Researcher: The target is beta-catenin-like protein 1.

Target sequence: MELYFKYLDGMQAAEKKIEGEKHDMVRRGEIIDDDTEDEFYLRRLDAGLFVLQLNCYIMAEICNASIPQVRQRVHQILNMRGSSLKIVRHIIKEYAENIGDGKNQEFRESEQKRILDLLENF

Starting binder: SPLASLSRAERRAYLRRLFAIPLPPILAPIIEDHRADLADEGVDDSEVIERIAYAARDRLEEQLA

In silico complex, binder last:
């Protein structure tokens, strides 16, 4: 889990920097539009969020893959380092909110439902 | 990172393409390849998860290339 904590730290550092930049923009009277929020999301992805989201999604998939006691072991690993299932669930939920529709809205809705089902058994 | 060299419009297009790729078809065969290691209590699950994550990233990058 060294990779998970490394990328969590990198993403959280980027979040704090982005929060400071948002404050400065609002103080200058600048509007934070959707394109600016997309740029902030891309900066978080580059700072570690992309690999972090993959790790979190893989943990949830593995816990739902009918592998003996692996769910208990994954939960123990997270608890040992002072992390929580709530952090992992939040990261997966953000991934779900940012799924592109591709060319098919049914795909986006189906994948979002699937992710919610994964989180129920995580 | 490859994102650092892209314009704002290119980064947005890259993000939309990336999050349009369904993960289950990519992850399912990779997880199956590691199922025995995940079932083995003597194998470090955190290391296996990291191997799966890197393999998935490689597959995603191949589809975006």
């Amino acid at each position: 889990m060294e990779l998970y904590f490394k990328y969590l730290d990198g993403m959280q550092a980027a979040e704090k920097k982005i929060e400071g930049e948002k404050h400065d923009m609002v103080r200058r009277g600048e509007i934070i539009d959707d394109d600016t929020e997309d740029e902030f999301y891309l900066r978080r992805l580059d700072a570690g969020l992309f690999v972090l989201q993959l790790n979190c999604y893989i943990m949830a998939e593995i816990c739902n893959a009918s592998i003996p006691q692996v769910r208990q072991r994954v939960h123990q690993i997270l608890n040992m380092r002072g992390s929580s299932l709530k952090i992992v669930r939040h990261i997966i939920k953000e991934y779900a909110e940012n799924i592109g529709d591709g060319k098919n809205q049914e795909f986006r809705e189906s994948e979002q439902k699937r992710i919610l089902d994964l989180l129920e058994n995580f | 990172s490859p994102l650092a060299s892209l314009s704002r419009a290119e980064r947005r297009a890259y993000l939309r393409r990336l999050f349009a790729i369904p993960l289950p078809p990519i992850l399912a065969p990779i997880i199956e390849d590691h199922r025995a290691d995940l079932a083995d209590e003597g194998v470090d699950d955190s290391e296996v998860i990291e191997r799966i994550a890197y393999a998935a990233r490689d597959r995603l990058e191949e589809q975006l290339a």

Modeller: Every structure and outcome here is a computed prediction rather than a measurement.

Researcher: The first trial changes the binder's D to L at position 45, in helix 3, where aspartate forms a salt bridge with target R73. Does that raise, lower or preserve binding?

Modeller: It raises predicted binding, and this becomes the running best. Leucine lies against target V70, R73, V74 and I77, while binder E41 and V43 gain hydrogen bonds. In this sequence, those contacts seem to outweigh the salt bridge.

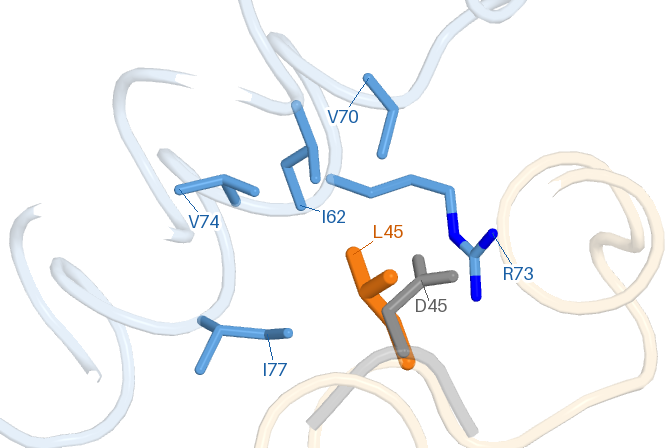
D to L at position 45, with the old side chain gray, the new one orange, and target V70, R73, V74 and I77 blue. These views use one predicted model apiece and draw its polar contacts as dashes; the text counts only contacts that most of the models share.

Researcher: Next is P to S at position 24, where proline opens helix 2 and touches target R114. Which binds more tightly, the variant or the running best?

Modeller: The variant, by prediction, so serine stays. It hydrogen-bonds to target Y57, E61 and R114. A small polar residue probably suits this polar patch better than proline, which cannot donate hydrogen bonds.

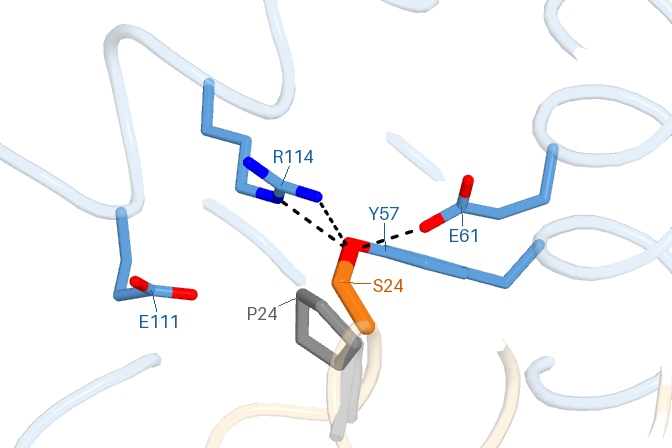
P to S at position 24, with target Y57, E61, E111 and R114.

Researcher: Binder L38, in helix 2, contacts target I62 and I67, and its backbone bonds to R73. Is L to Y at position 38 a predicted improvement?

Modeller: No, roughly equal, so leucine stays. The binder shifts and that backbone bond disappears, but tyrosine covers the same two isoleucines, which may be enough.

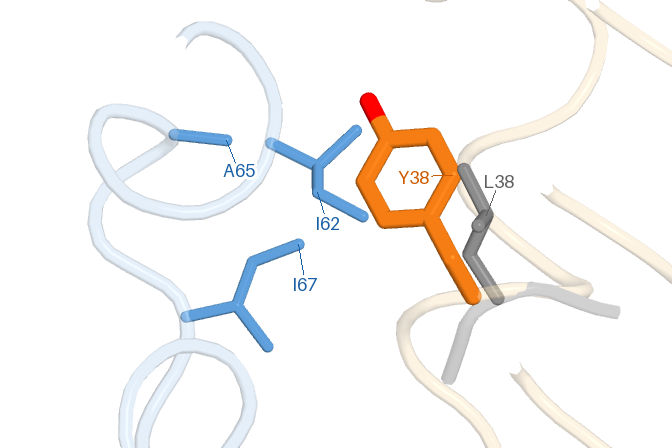
L to Y at position 38, with target I62, A65 and I67.

Researcher: Could L to A at position 60 boost affinity? That leucine in helix 3 rests against target F50.

Modeller: No, it is expected to reduce binding, and is dropped. Alanine only grazes target F50, and is probably too short to bury the ring.

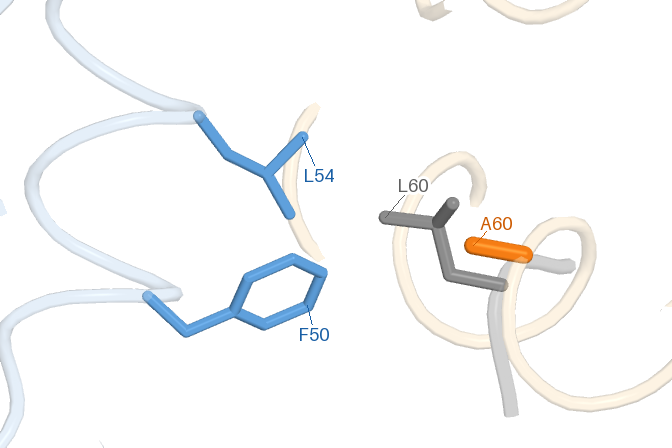
L to A at position 60, with target F50 and L54.

Researcher: In helix 1, binder Y14 leans on target L42. With Y to L at position 14, does the variant bind more tightly?

Modeller: No, modelled binding is weaker, so tyrosine stays. Leucine makes no lasting target contact, suggesting it lacks the ring's reach. Two hydrogen bonds to the start of the target chain also disappear.

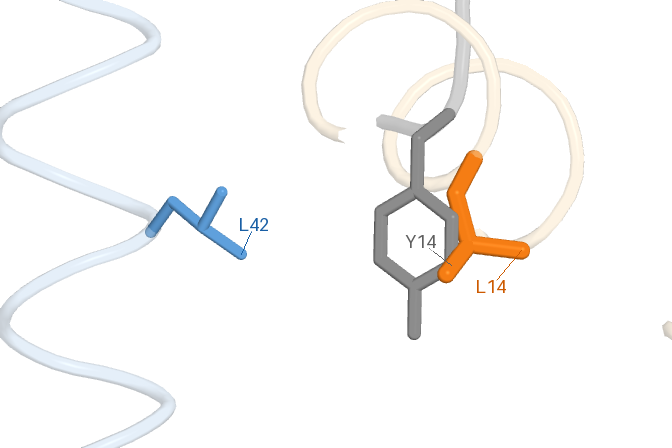
Y to L at position 14, with target L42.

Researcher: Further along helix 1, binder L18 meets target F50. Is L to S at position 18 bad news?

Modeller: Yes, predicted binding suffers, and leucine stays. Serine has no consistent partner, and binder F19 loses its backbone hydrogen bond with target G100. A small polar group is probably poor cover for an aromatic surface.

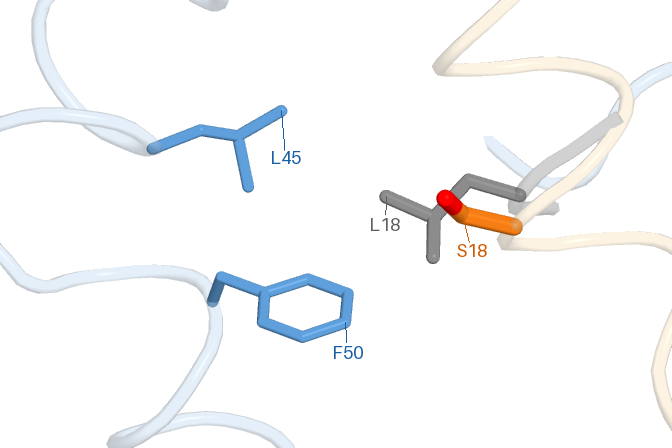
L to S at position 18, with target L45 and F50.

Researcher: Take that same leucine beside target F50. Does L to G at position 18 raise, lower or preserve binding?

Modeller: It lowers computed binding and is also dropped. Glycine merely brushes target I99 and G100, and binder F19 loses contact with target Y41, N98 and I99. Both replacements suggest that leucine's bulk covers target F50 and helps seat its neighbour.

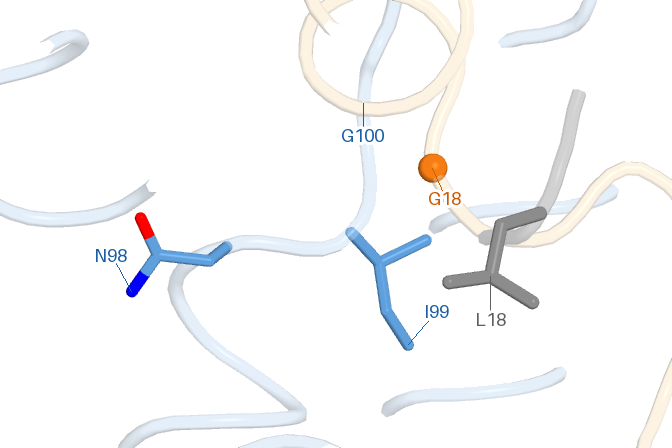
L to G at position 18, with the old binder laid onto the new pose beside target N98, I99 and G100.

Researcher: Binder E50, in helix 3, touches target L3 and hydrogen-bonds to the backbone of M1, E2 and L3. Which binds more tightly, E to Y at position 50 or the running best?

Modeller: Neither; the predictions look equivalent, so glutamate stays. Tyrosine contacts target L3, Y4, Y7, V51 and N55 and bonds to the Y4 backbone. The wider packing may only offset the lost hydrogen bonds.

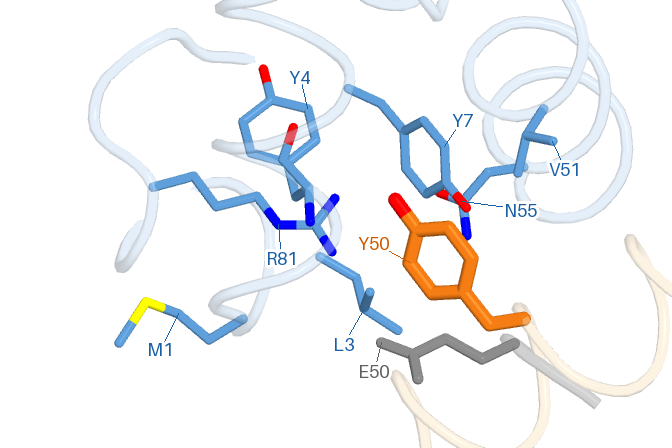
E to Y at position 50, with target M1, L3, Y4, Y7, V51 and N55.

Researcher: Binder L15, in helix 1, sits against target D38, Y41 and L42. Is L to Y at position 15 predicted to improve on the running best?

Modeller: Yes, an improvement, and it is carried forward. Tyrosine lies against target L42, L45 and D46, hydrogen-bonding to the D46 side chain and the backbone of L45 and D46. It probably helps by combining nonpolar packing with a polar anchor.

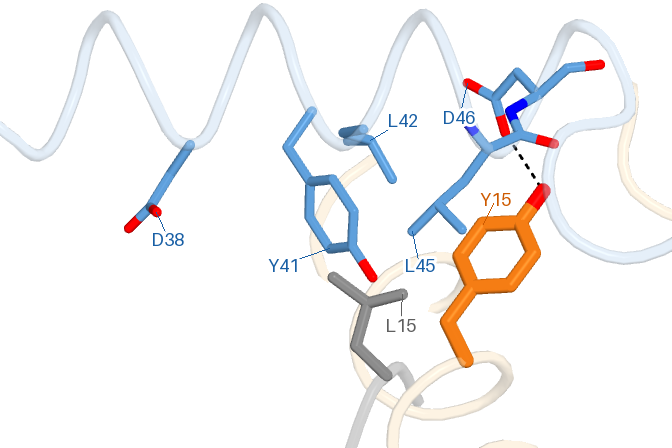
L to Y at position 15, with target D38, Y41, L42, L45 and D46.

Researcher: Could V to E at position 43 boost affinity? This binder loop residue hydrogen-bonds to target R73 through its backbone.

Modeller: No, binding is expected to stay level, and valine remains. Glutamate keeps the same backbone bond, so the side chain probably matters little.

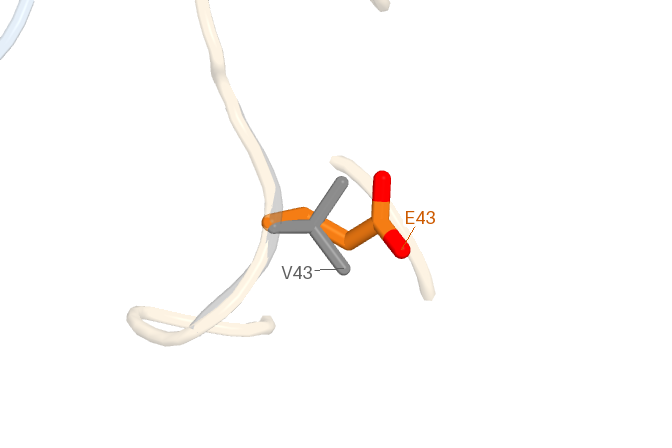
V to E at position 43, with no target residue close enough to draw.

Researcher: Binder Y15 now contacts target L42, L45 and D46, hydrogen-bonding to the latter two. Does Y to F at position 15 tighten binding?

Modeller: No, predicted binding is weaker, so tyrosine stays. Phenylalanine still touches target L42 and L45, but the hydrogen bonds are gone. Since only the hydroxyl differs, that group appears to matter.

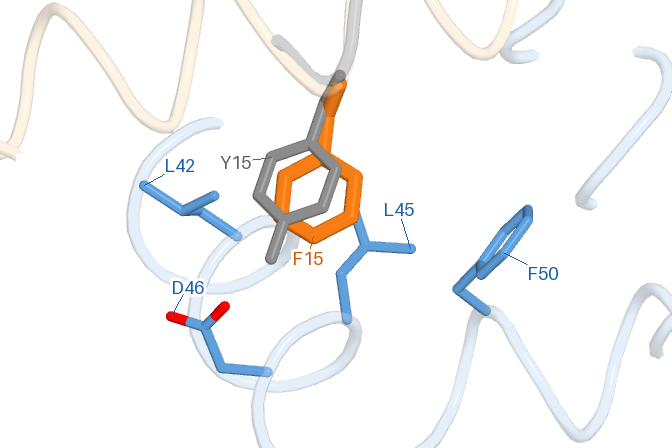
Y to F at position 15, with target L42, L45, D46 and F50.

Researcher: Binder P22, in a loop, rests on target F107. Is P to A at position 22 bad news?

Modeller: No, the prediction is neutral, and proline remains. Alanine also reaches target F107, so a small nonpolar group seems sufficient.

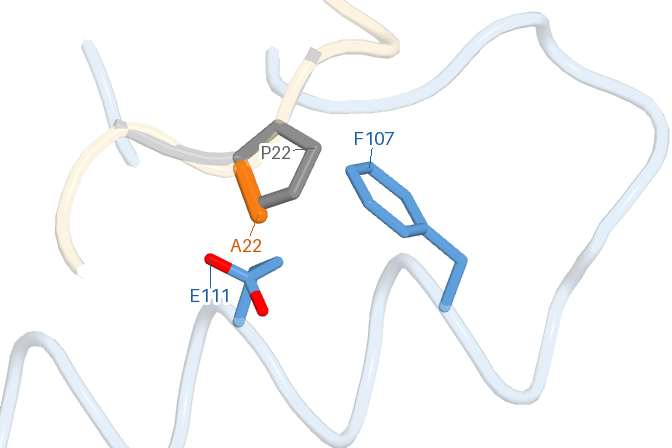
P to A at position 22, with target F107 and E111.

Researcher: In helix 3, binder I52 meets target I58. Does I to F at position 52 raise, lower or preserve binding?

Modeller: It lowers predicted binding sharply, so isoleucine stays. Phenylalanine still touches target I58, so the local contact doesn't explain the drop. Binder Y15 loses its bonds to the target backbone, hinting that the larger ring disturbs how the helices sit.

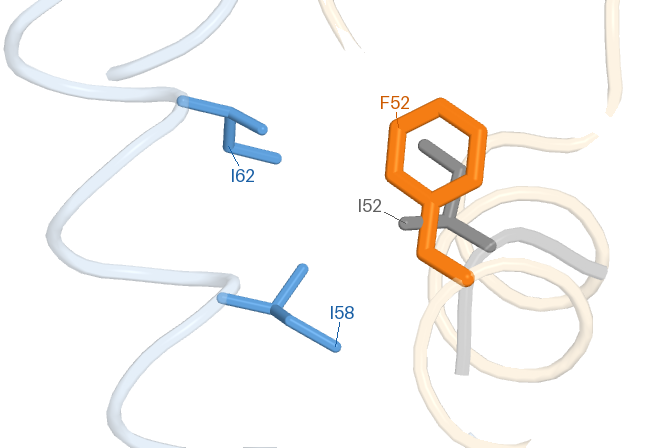
I to F at position 52, with target I58 and I62.

Researcher: Binder R35, in helix 2, hydrogen-bonds to the backbone of target A65. Which binds more tightly, R to Y at position 35 or the running best?

Modeller: The running best, by prediction, so arginine stays. Tyrosine instead bonds to the backbone of target S66 and touches I67. Binder Y15 again loses its bonds to the target backbone, so the cost may be indirect.

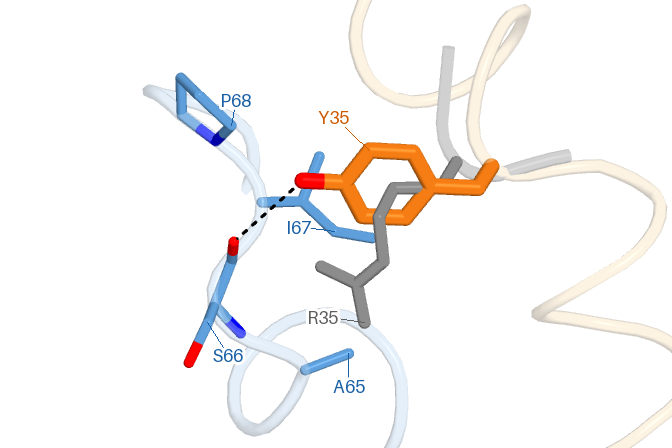
R to Y at position 35, with target A65, S66, I67 and P68.

Researcher: Binder L45 covers target V70, R73, V74 and I77. Is the reversal, L to D at position 45, a predicted improvement?

Modeller: No, roughly equal, and leucine remains. Aspartate restores the salt bridge with target R73, while binder D40 and V43 lose their backbone bonds to it. Leucine's earlier advantage may depend on the rest of the sequence; the contacts don't settle why.

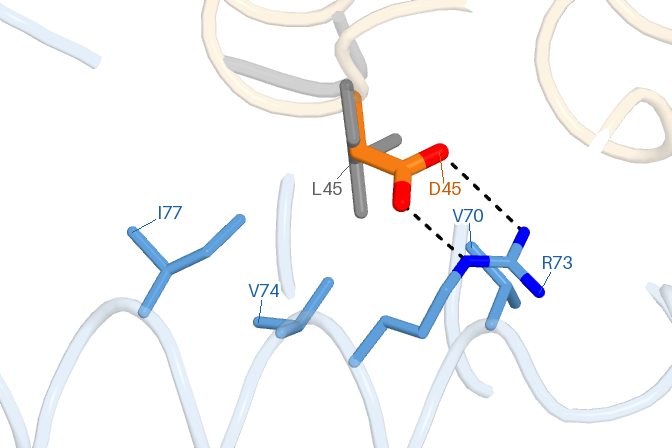
L to D at position 45, with target V70, R73, V74 and I77.

Researcher: Could R to Q at position 16 boost affinity? This helix 1 arginine lies against target D101.

Modeller: No, computed binding stays level, and arginine is kept. Glutamine hardly reaches target G100 and D101, suggesting that the original contact contributes little.

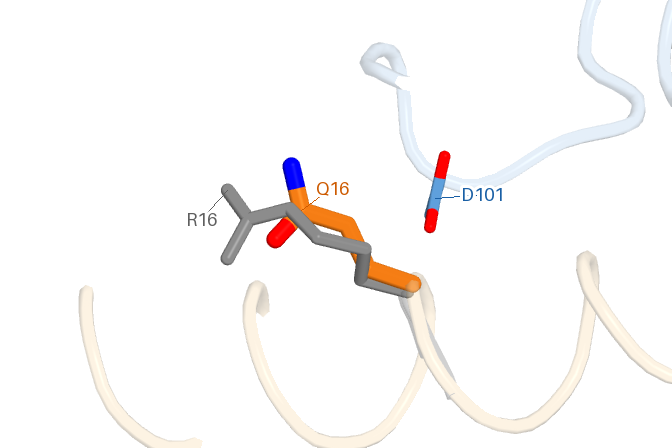
R to Q at position 16, with target D101.

Researcher: Binder Y54, in helix 3, touches target L3. Does Y to E at position 54 tighten binding?

Modeller: No, modelled binding is essentially unchanged, so tyrosine stays. Glutamate holds no stable target contact, so this packing appears dispensable.

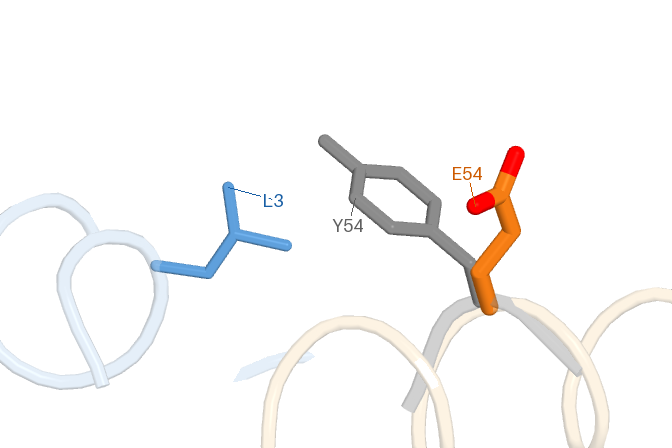
Y to E at position 54, with target L3.

Researcher: In the same helix, binder A56 contacts target L54. Is A to V at position 56 bad news?

Modeller: No, it is predicted to be neutral, and alanine remains. Valine keeps the contact, apparently fitting the space. Binder S24 loses its bonds to target Y57 and E61, so those may not be essential to serine's benefit.

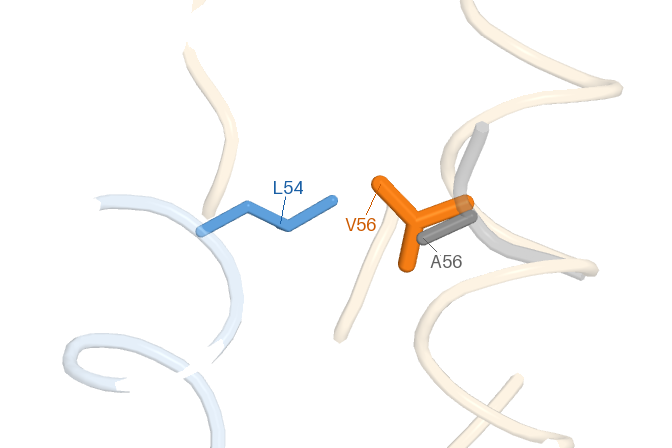
A to V at position 56, with target L54.

Researcher: Back at binder R16, against target D101, does R to N at position 16 raise, lower or preserve binding?

Modeller: It preserves predicted binding, and arginine stays. Like glutamine, asparagine only skims target G100 and D101, so neither length nor positive charge seems necessary here.

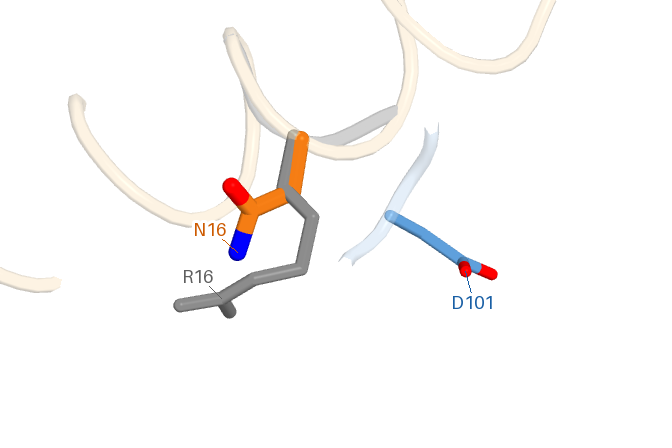
R to N at position 16, with target D101.

Researcher: Which design is best overall?

Modeller: The one combining L to Y at position 15, P to S at position 24 and D to L at position 45. It is predicted to bind far better than the start, with a confidently modelled interface.

Final binder: SPLASLSRAERRAYYRRLFAIPLSPILAPIIEDHRADLADEGVDLSEVIERIAYAARDRLEEQLA

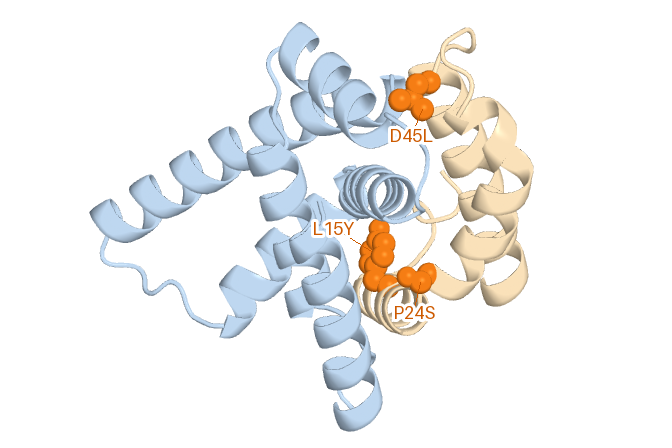
The whole final complex, with the target pale blue, the binder pale orange and side chains that differ from the start as orange spheres.

Researcher: What does this target want from a binder?

Modeller: The predictions favor well-sized nonpolar packing with precisely placed polar groups. On the binder, that means tyrosine at 15 to hydrogen-bond with target L45 and D46, serine at 24 near target R114, and arginine at 35 for the target A65 backbone. For packing, they favor leucines at 18 and 60 over target F50, tyrosine at 14 against target L42, and isoleucine at 52 against target I58. Leucine at 45 suits the patch around target V74, though aspartate does about as well in the final sequence.

Binder positions 16, 22, 38, 43, 50, 54 and 56 tolerate the replacements tried, and extra contacts alone guarantee no gain. The predictions argue against shrinking 14, 18 or 60, removing the hydroxyl at 15, placing tyrosine at 35 and, above all, putting phenylalanine at 52.